# Reading an antibody interface with a MafI family immunity protein

The target was a MafI family immunity protein from Rathayibacter toxicus: MIEDTIKPHNVKYLQLISDLEGRLHPDVIEEIKKDVKYGEYEICLETIIYNLEEIDLPIPADILNRLIEYSAGVNVDNDICKNLRPE

The starting binder was an antibody Fv: VH: QVQLQQSGPRLVRPSQTLSLTCAISGDSVNKRFVAWSWIRQSPSRGLEWLGRTYLVVAWINDYAVSVKSRITVNPDTSRNQFTLQLNSVTPEDTALYYCARRILLSIGGERIRFDYWGQGTLVTVSS VL: QSALTQPASVSGSPGQSITISCTGTSSDLSSLDGLNWYQQHPDKAPKVLLYEVSKRPSGVSSRFSGSKSGNTASLTISGLQAEDQADYHCSSILENREFVFGGGTKLTVL

Modelled complex:
């Protein structure tokens, strides 16, 4: 078991990553979990968005809304999610 | 083999802008998932991270709170380099300045922070 | 005051083992799990020695090892050699995504 203490702020990111299992490559999932653990939230979000753009399939509206919401709370481009489409 | 070669003036007067350049060979400044960073070192404060620029989806800049109002880090893809501008310098900005590379994503590889460093540029801020 | 505290100096004799500590002293520190160690010889840029607490980059001697317990990370150098005389820095990340370095430890090999 790799988890000792889950910081409250990290819970929403870990849940988002869990909801993306099966949509992103397993190795990407492992790397973005490390981003959250290390406090690298901007890199986590950018990596998710980049890989979803490369797949170029519609995503659940809930996931898109959370990506937009979480991106607004960190230092990333204001329109970073513009090329993602809801189902 | 990645190499980072720094250039820029070694003496800057107070209130002026400190400008440094880091030229990259063996890698590309616009390579995705790579952060290009500036770090300085002084006897009183040791190593201090100043900021970075990187490209994943779009270019992002992150700056240390202590310098955020005065710092700009810019990539220059045509010359394969990146720059530091630090405005309104004081003698407290006297330091040895380094540029450094950090890998942000490495599938199956090593994910090392600040794996390559420039040679360092000692900048003195004095009248 | 840095969020990471290191002893100012340590010393050892050739062949001995020494340990350098790095203690997180700020609630702003996100985690020690991503902690790095750097070696810096005089007039040289730092070089990464360990990453993610205990992982060694290719080309780094197995005499260098790392661990953590609680809010303290440790760098251990076994079989101390003259060329190990250098400054050693730990580094981690704050919750606001800033990188932070410890104050550095000067290792003297007697």
């Amino acid at each position: 078991m790799i988890e000792d203490t889950i910081k409250p702020h990290n819970v929403k990111y870990l849940q988002l990553i869990s909801d993306l299992e099966g949509r992103l490559h397993p190795d990407v999932i492992e790397e973005i979990k490390k981003d959250v653990k290390y406090g690298e939230y901007e890199i986590c979000l950018e990596t998710i968005i980049y890989n979803l753009e490369e797949i170029d399939l519609p995503i659940p509206a809930d996931i898109l809304n959370r990506l937009i919401e979480y991106s607004a709370g960190v230092n990333v481009d204001n329109d970073i999610c513009k090329n993602l489409r809801p189902e | 083999q990645v190499q980072l070669q720094q250039s820029g003036p070694r003496l800057v007067r107070p209130s002026q802008t400190l400008s440094l350049t880091c030229a990259i060979s063996g890698d590309s400044v616009n390579k995705r998932f790579v952060a290009w960073s500036w770090i300085r070192q002084s006897p009183s404060r040791g190593l201090e991270w100043l900021g970075r620029t990187y490209l994943v989806v779009a270019w992002i800049n992150d700056y240390a709170v202590s310098v955020k109002s005065r710092i700009t880090v810019n990539p220059d893809t045509s010359r394969n380099q990146f720059t530091l501008q630090l405005n309104s310098v004081t003698p407290e900005d006297t330091a040895l300045y380094y540029c450094a590379r950090r890998i942000l994503l490495s599938i199956g590889g090593e994910r090392i922070r600040f794996d390559y460093w420039g040679q360092g540029t000692l900048v003195t801020v004095s009248s | 005051q840095s969020a990471l505290t290191q002893p100012a100096s340590v010393s050892g004799s050739p062949g001995q083992s020494i340990t350098i500590s790095c203690t997180g002293t700020s609630s702003d520190l996100s985690s020690l799990d991503g902690l790095n160690w750097y070696q810096q010889h005089p007039d040289k840029a730092p070089k990464v020695l360990l990453y993610e607490v205990s992982k060694r980059p290719s080309g780094v001697s197995s005499r260098f090892s790392g661990s953590k317990s609680g809010n303290t990370a440790s760098l251990t150098i076994s079989g101390l050699q003259a060329e190990d005389q250098a400054d050693y820095h730990c580094s981690s990340i704050l919750e606001n995504r800033e990188f932070v370095f410890g104050g550095g430890t000067k290792l003297t090999v007697l």

HC and LC mark the binder's heavy and light chains, each numbered sequentially. The site was largely helical and acidic, with target Glu31, Asp35, Glu40, Glu42 and Glu46 accompanying a less polar patch of Ile43, Thr47 and Tyr50. The HC covered that patch, while the LC reached target Lys7, Lys34 and Tyr38. All structures and changes in binding described here were computed, and none was measured.

## Step 1: HC p.Leu105Ile

HC p.Leu105Ile came out behind the starting design in the prediction. The CDR-H3 leucine had rested against target Glu31, whereas isoleucine could not be placed reliably. Branching nearer the backbone may have fitted poorly.

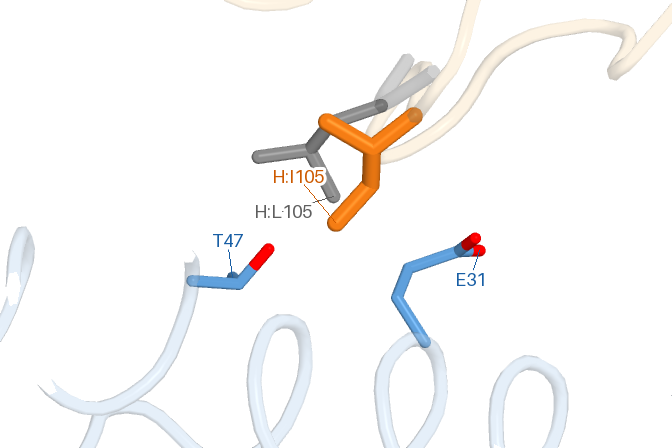
HC p.Leu105Ile near target Glu31 and Thr47, with the old side chain gray, the new one orange and target residues blue. Only one of the repeated predictions is pictured each time, with dashes for its possible hydrogen bonds; a bond that most other predictions lack is treated as absent in the text.

## Step 2: HC p.Val56Ile

With HC p.Val56Ile, the modelled interaction got much stronger, and this variant became the running best. The CDR-H2 valine had touched target Glu46 and Tyr50; isoleucine kept both and also reached Ile43. Neighbouring HC Val57 gained contact with target Glu46, and LC Ser30 with target Tyr38. The extra carbon probably filled spare room over the hydrophobic patch.

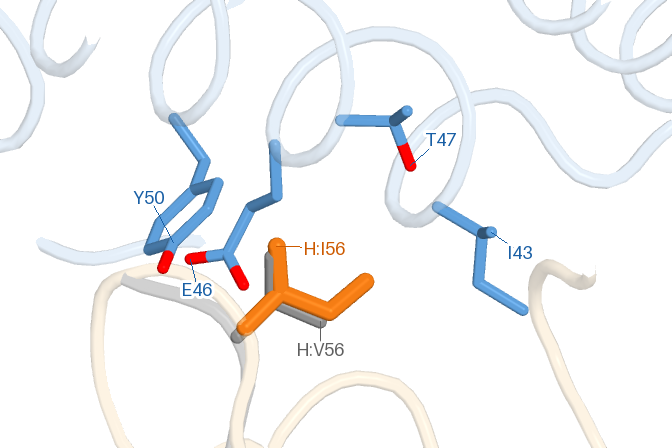
HC p.Val56Ile with target Ile43, Glu46, Thr47 and Tyr50.

## Step 3: HC p.Ile56Gln

HC p.Ile56Gln sharply reduced predicted binding. Isoleucine had lain against target Ile43, Glu46 and Tyr50, but glutamine's placement was uncertain. A polar amide presumably made a poor replacement for that hydrocarbon surface.

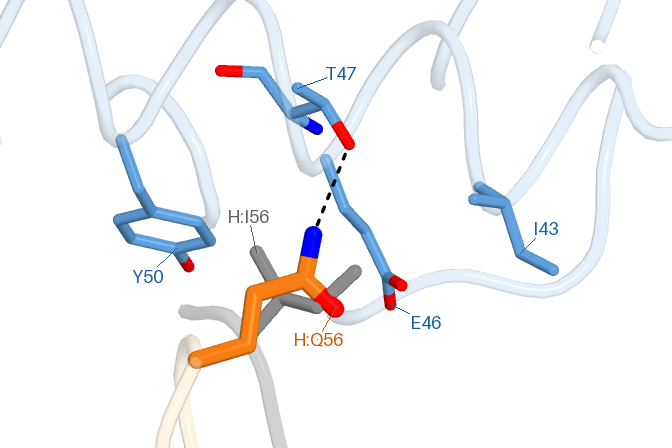
HC p.Ile56Gln with target Ile43, Glu46, Thr47 and Tyr50.

## Step 4: LC p.Glu52Leu

LC p.Glu52Leu was far less likely to bind, by the model. The CDR-L2 glutamate had formed a salt bridge with target Lys34, despite lying near the like charge of Glu31. Leucine had no dependable modelled position, but the result suggested that the bridge outweighed the repulsion.

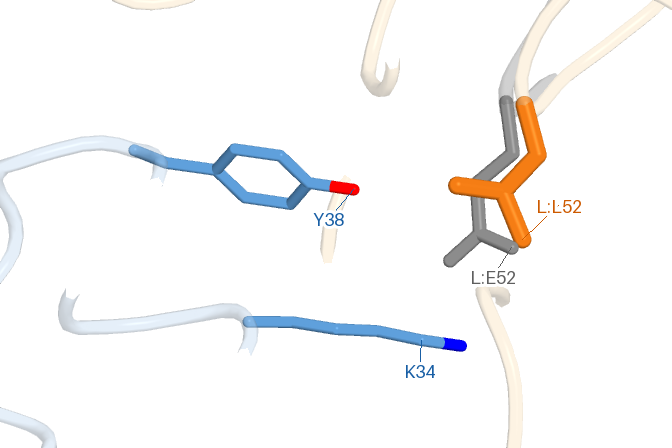
LC p.Glu52Leu laid onto the earlier pose, with target Lys34 and Tyr38.

## Step 5: HC p.Phe33Trp

HC p.Phe33Trp was predicted to destabilize the complex severely. In CDR-H1, tryptophan retained phenylalanine's contacts with target Thr47 and Tyr50 and added a hydrogen bond to Thr47. The contacts did not explain the loss, although the larger ring may have been hard to accommodate.

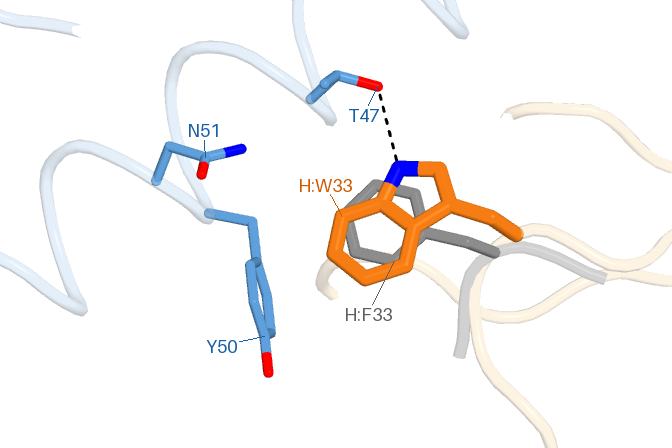
HC p.Phe33Trp beside target Thr47, Tyr50 and Asn51.

## Step 6: HC p.Arg111Phe

The modelled interaction got weaker with HC p.Arg111Phe. The CDR-H3 arginine had made salt bridges to target Glu31 and Asp35, while phenylalanine only grazed Glu31. A neutral ring apparently could not replace a positive charge facing two carboxylates.

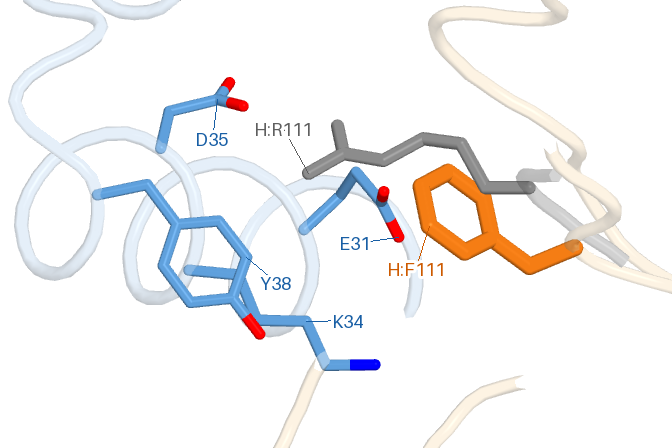
HC p.Arg111Phe with target Glu31, Lys34, Asp35 and Tyr38.

## Step 7: HC p.Ile60Thr

HC p.Ile60Thr improved predicted binding and was carried forward. The CDR-H2 isoleucine had leaned on target Glu46 and Val76; threonine instead hydrogen-bonded to Glu46. Elsewhere, LC Asp33 gained contact with target Lys37. A small hydroxyl-bearing side chain probably suited the Glu46 carboxylate better than hydrocarbon did.

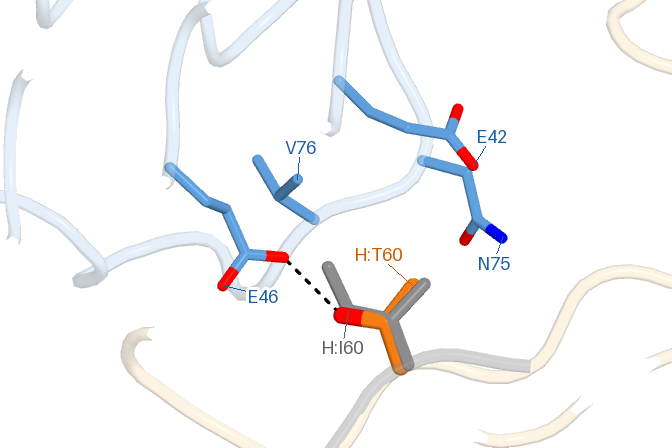
HC p.Ile60Thr with target Glu42, Glu46, Asn75 and Val76.

## Step 8: HC p.Ile56Val

Restoring valine through HC p.Ile56Val reduced predicted binding. In the running best, isoleucine touched target Ile43 and Glu46; valine touched Glu46 and Tyr50, and the backbone hydrogen bond from HC Ala58 to target Glu46 disappeared. As in step 2, reaching Ile43 seemed to matter.

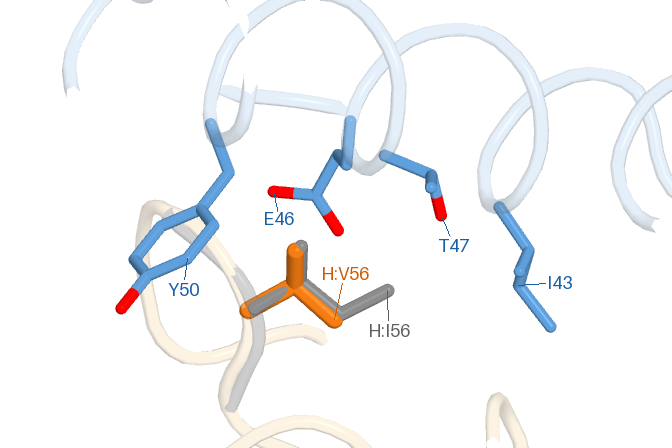
HC p.Ile56Val with target Ile43, Glu46, Thr47 and Tyr50.

## Step 9: HC p.Tyr54Phe

HC p.Tyr54Phe left predicted binding essentially unchanged, and tyrosine was retained. Either ring at this CDR-H2 position sat against target Ile43, suggesting that the hydroxyl contributed little in this background.

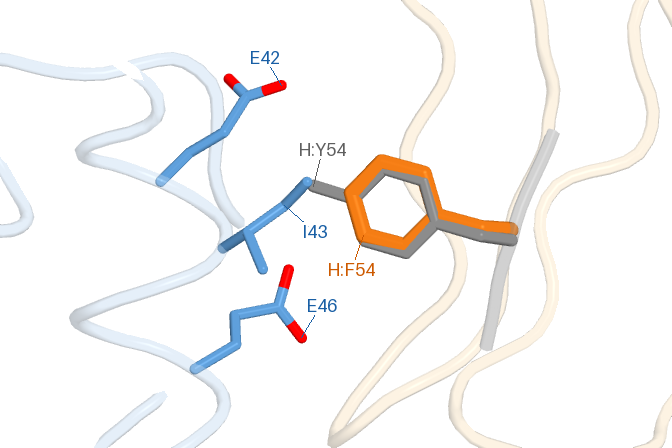
HC p.Tyr54Phe beside target Glu42, Ile43 and Glu46.

## Step 10: LC p.Arg97Gly

LC p.Arg97Gly came out ahead in the prediction and joined the running best. The CDR-L3 arginine had touched target Glu40 and formed a salt bridge with Glu42, whereas glycine made no lasting contact. LC Ser31 also lost touch with target Lys37. However, HC Tyr54 gained a hydrogen bond to target Glu42, and HC Ile56 regained target Tyr50. Removing a bulky side chain may have let the HC settle more favourably.

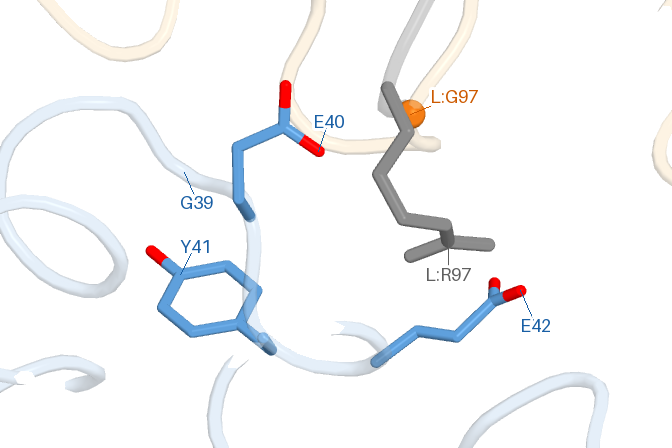
LC p.Arg97Gly with target Gly39, Glu40, Tyr41 and Glu42.

## Step 11: HC p.Ile107Val

HC p.Ile107Val came out about level in the prediction and was not kept. The CDR-H3 isoleucine had touched target Asp27 and Val28, while the shorter valine held no consistent contact. Those contacts therefore appeared to count for little.

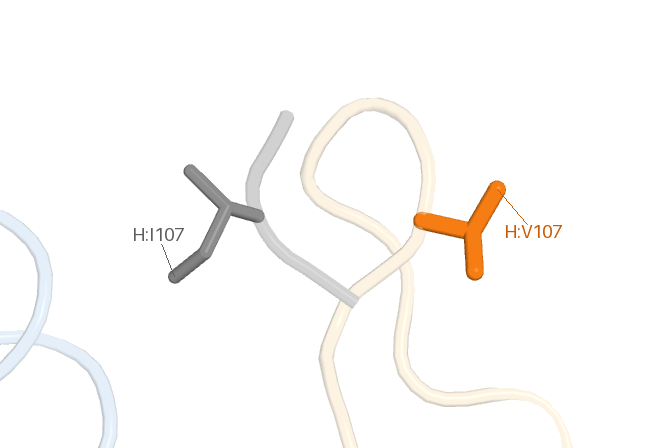
HC p.Ile107Val, with the old binder laid onto the new pose and no target residue close enough to draw.

## Step 12: LC p.Ser30Gln

The modelled interaction was about as strong with LC p.Ser30Gln, so serine stayed. In CDR-L1, serine had hydrogen-bonded through its backbone to target Lys7 and also bonded to the backbone of Tyr38. Glutamine instead lay against target Tyr38 and Gly39 and hydrogen-bonded to Tyr41, plausibly an even exchange.

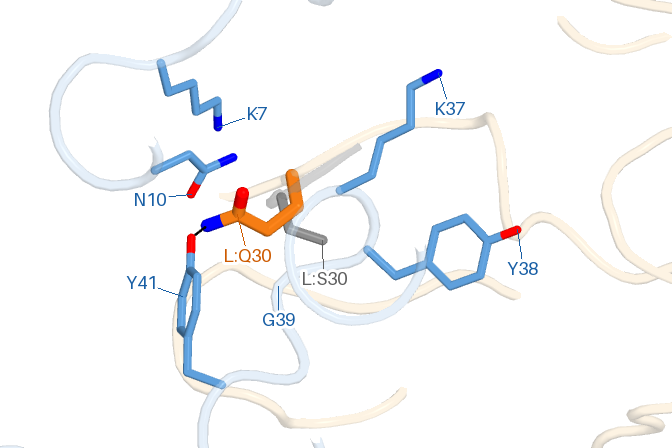
LC p.Ser30Gln with target residues including Lys7, Tyr38, Gly39 and Tyr41.

## Step 13: HC p.Tyr54Asp

HC p.Tyr54Asp was predicted to destabilize the complex. Tyrosine by now hydrogen-bonded to target Glu42 and Glu46 while contacting Ile43. Aspartate gave up these interactions and put a negative charge beside both glutamates; HC Ile56 also lost target Tyr50. Since phenylalanine had been tolerated earlier, repulsion and loss of the ring were likely causes.

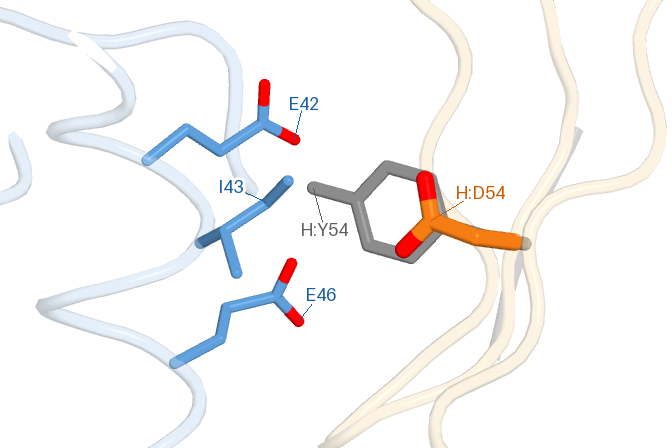
HC p.Tyr54Asp beside target Glu42, Ile43 and Glu46.

## Step 14: LC p.Leu29Phe

LC p.Leu29Phe fell far behind in the prediction. The CDR-L1 leucine's backbone had hydrogen-bonded to target Lys7, but phenylalanine made no persistent contact, and the binder shifted. LC Ser30 lost its bond to target Lys7, HC Arg111 its bond to the target Glu31 backbone, and HC Ile56 its contact with target Tyr50. Leucine may have supported a loop shape that positioned the whole Fv.

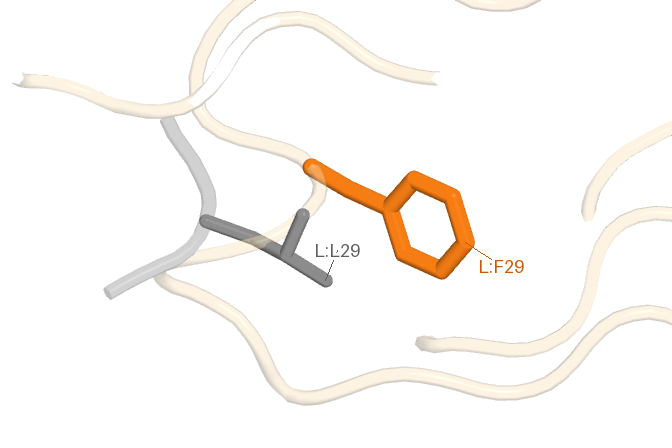
LC p.Leu29Phe, with the old binder laid onto the new pose and no target residue close enough to draw.

## Step 15: HC p.Asn61Ser

Predicted binding was about the same after HC p.Asn61Ser, which was not adopted. Both CDR-H2 residues hydrogen-bonded to target Asn75 through their backbone, which probably explained why the side chain mattered little.

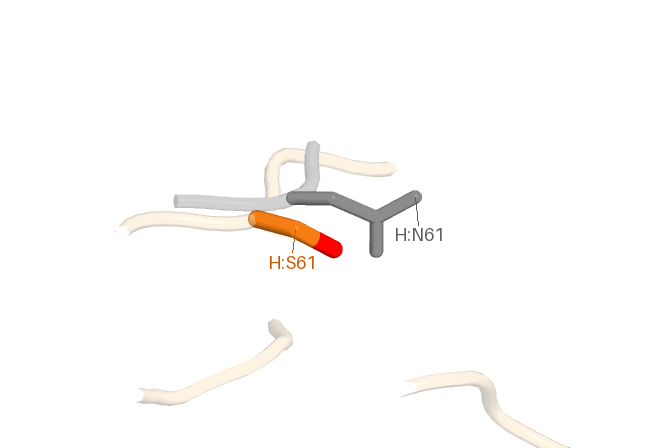
HC p.Asn61Ser, with no target residue near enough to draw.

## Step 16: HC p.Ala58Gly

HC p.Ala58Gly was about as likely to bind, by the model, and alanine remained. The CDR-H2 alanine had brushed target Glu46, Asp77 and Ile80, and glycine brushed only Glu46. HC Ile56 lost target Tyr50 and HC Val57 lost its backbone bond to target Glu46, with no evident cost.

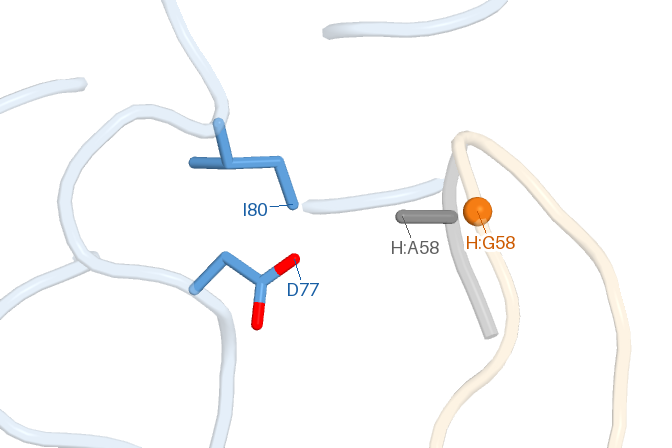
HC p.Ala58Gly near target Asp77 and Ile80.

## The final design and what the target wanted

The best design combined HC p.Val56Ile, HC p.Ile60Thr and LC p.Arg97Gly. It came out far ahead of the start in the prediction, with a confidently modelled interface.

Its sequence was: VH: QVQLQQSGPRLVRPSQTLSLTCAISGDSVNKRFVAWSWIRQSPSRGLEWLGRTYLIVAWTNDYAVSVKSRITVNPDTSRNQFTLQLNSVTPEDTALYYCARRILLSIGGERIRFDYWGQGTLVTVSS VL: QSALTQPASVSGSPGQSITISCTGTSSDLSSLDGLNWYQQHPDKAPKVLLYEVSKRPSGVSSRFSGSKSGNTASLTISGLQAEDQADYHCSSILENGEFVFGGGTKLTVL

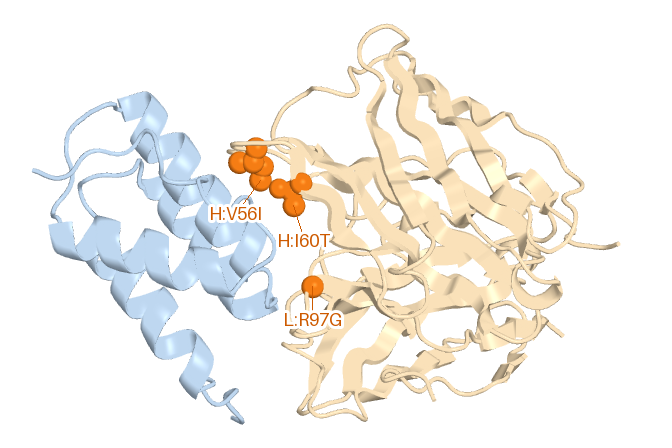
The final complex, with the target pale blue, the binder pale orange and side chains that differ from the start as orange spheres.

The predictions favoured closely fitted hydrophobic side chains over target Ile43, Thr47 and Tyr50: isoleucine at HC 56, phenylalanine at HC 33 and an aromatic ring at HC 54. Around that patch, they favoured threonine at HC 60 for target Glu46, arginine at HC 111 for target Glu31 and Asp35, and glutamate at LC 52 for target Lys34. Leucine was preferred at HC 105 and LC 29, and glycine over arginine at LC 97, even at the price of a salt bridge. HC 58, 61 and 107 and LC 30 each tolerated the one substitution tried.

The predictions disfavoured a shorter or polar side chain at HC 56, added bulk at HC 33 or LC 29, a negative charge at HC 54, and hydrophobic replacements for the charged residues at HC 111 and LC 52.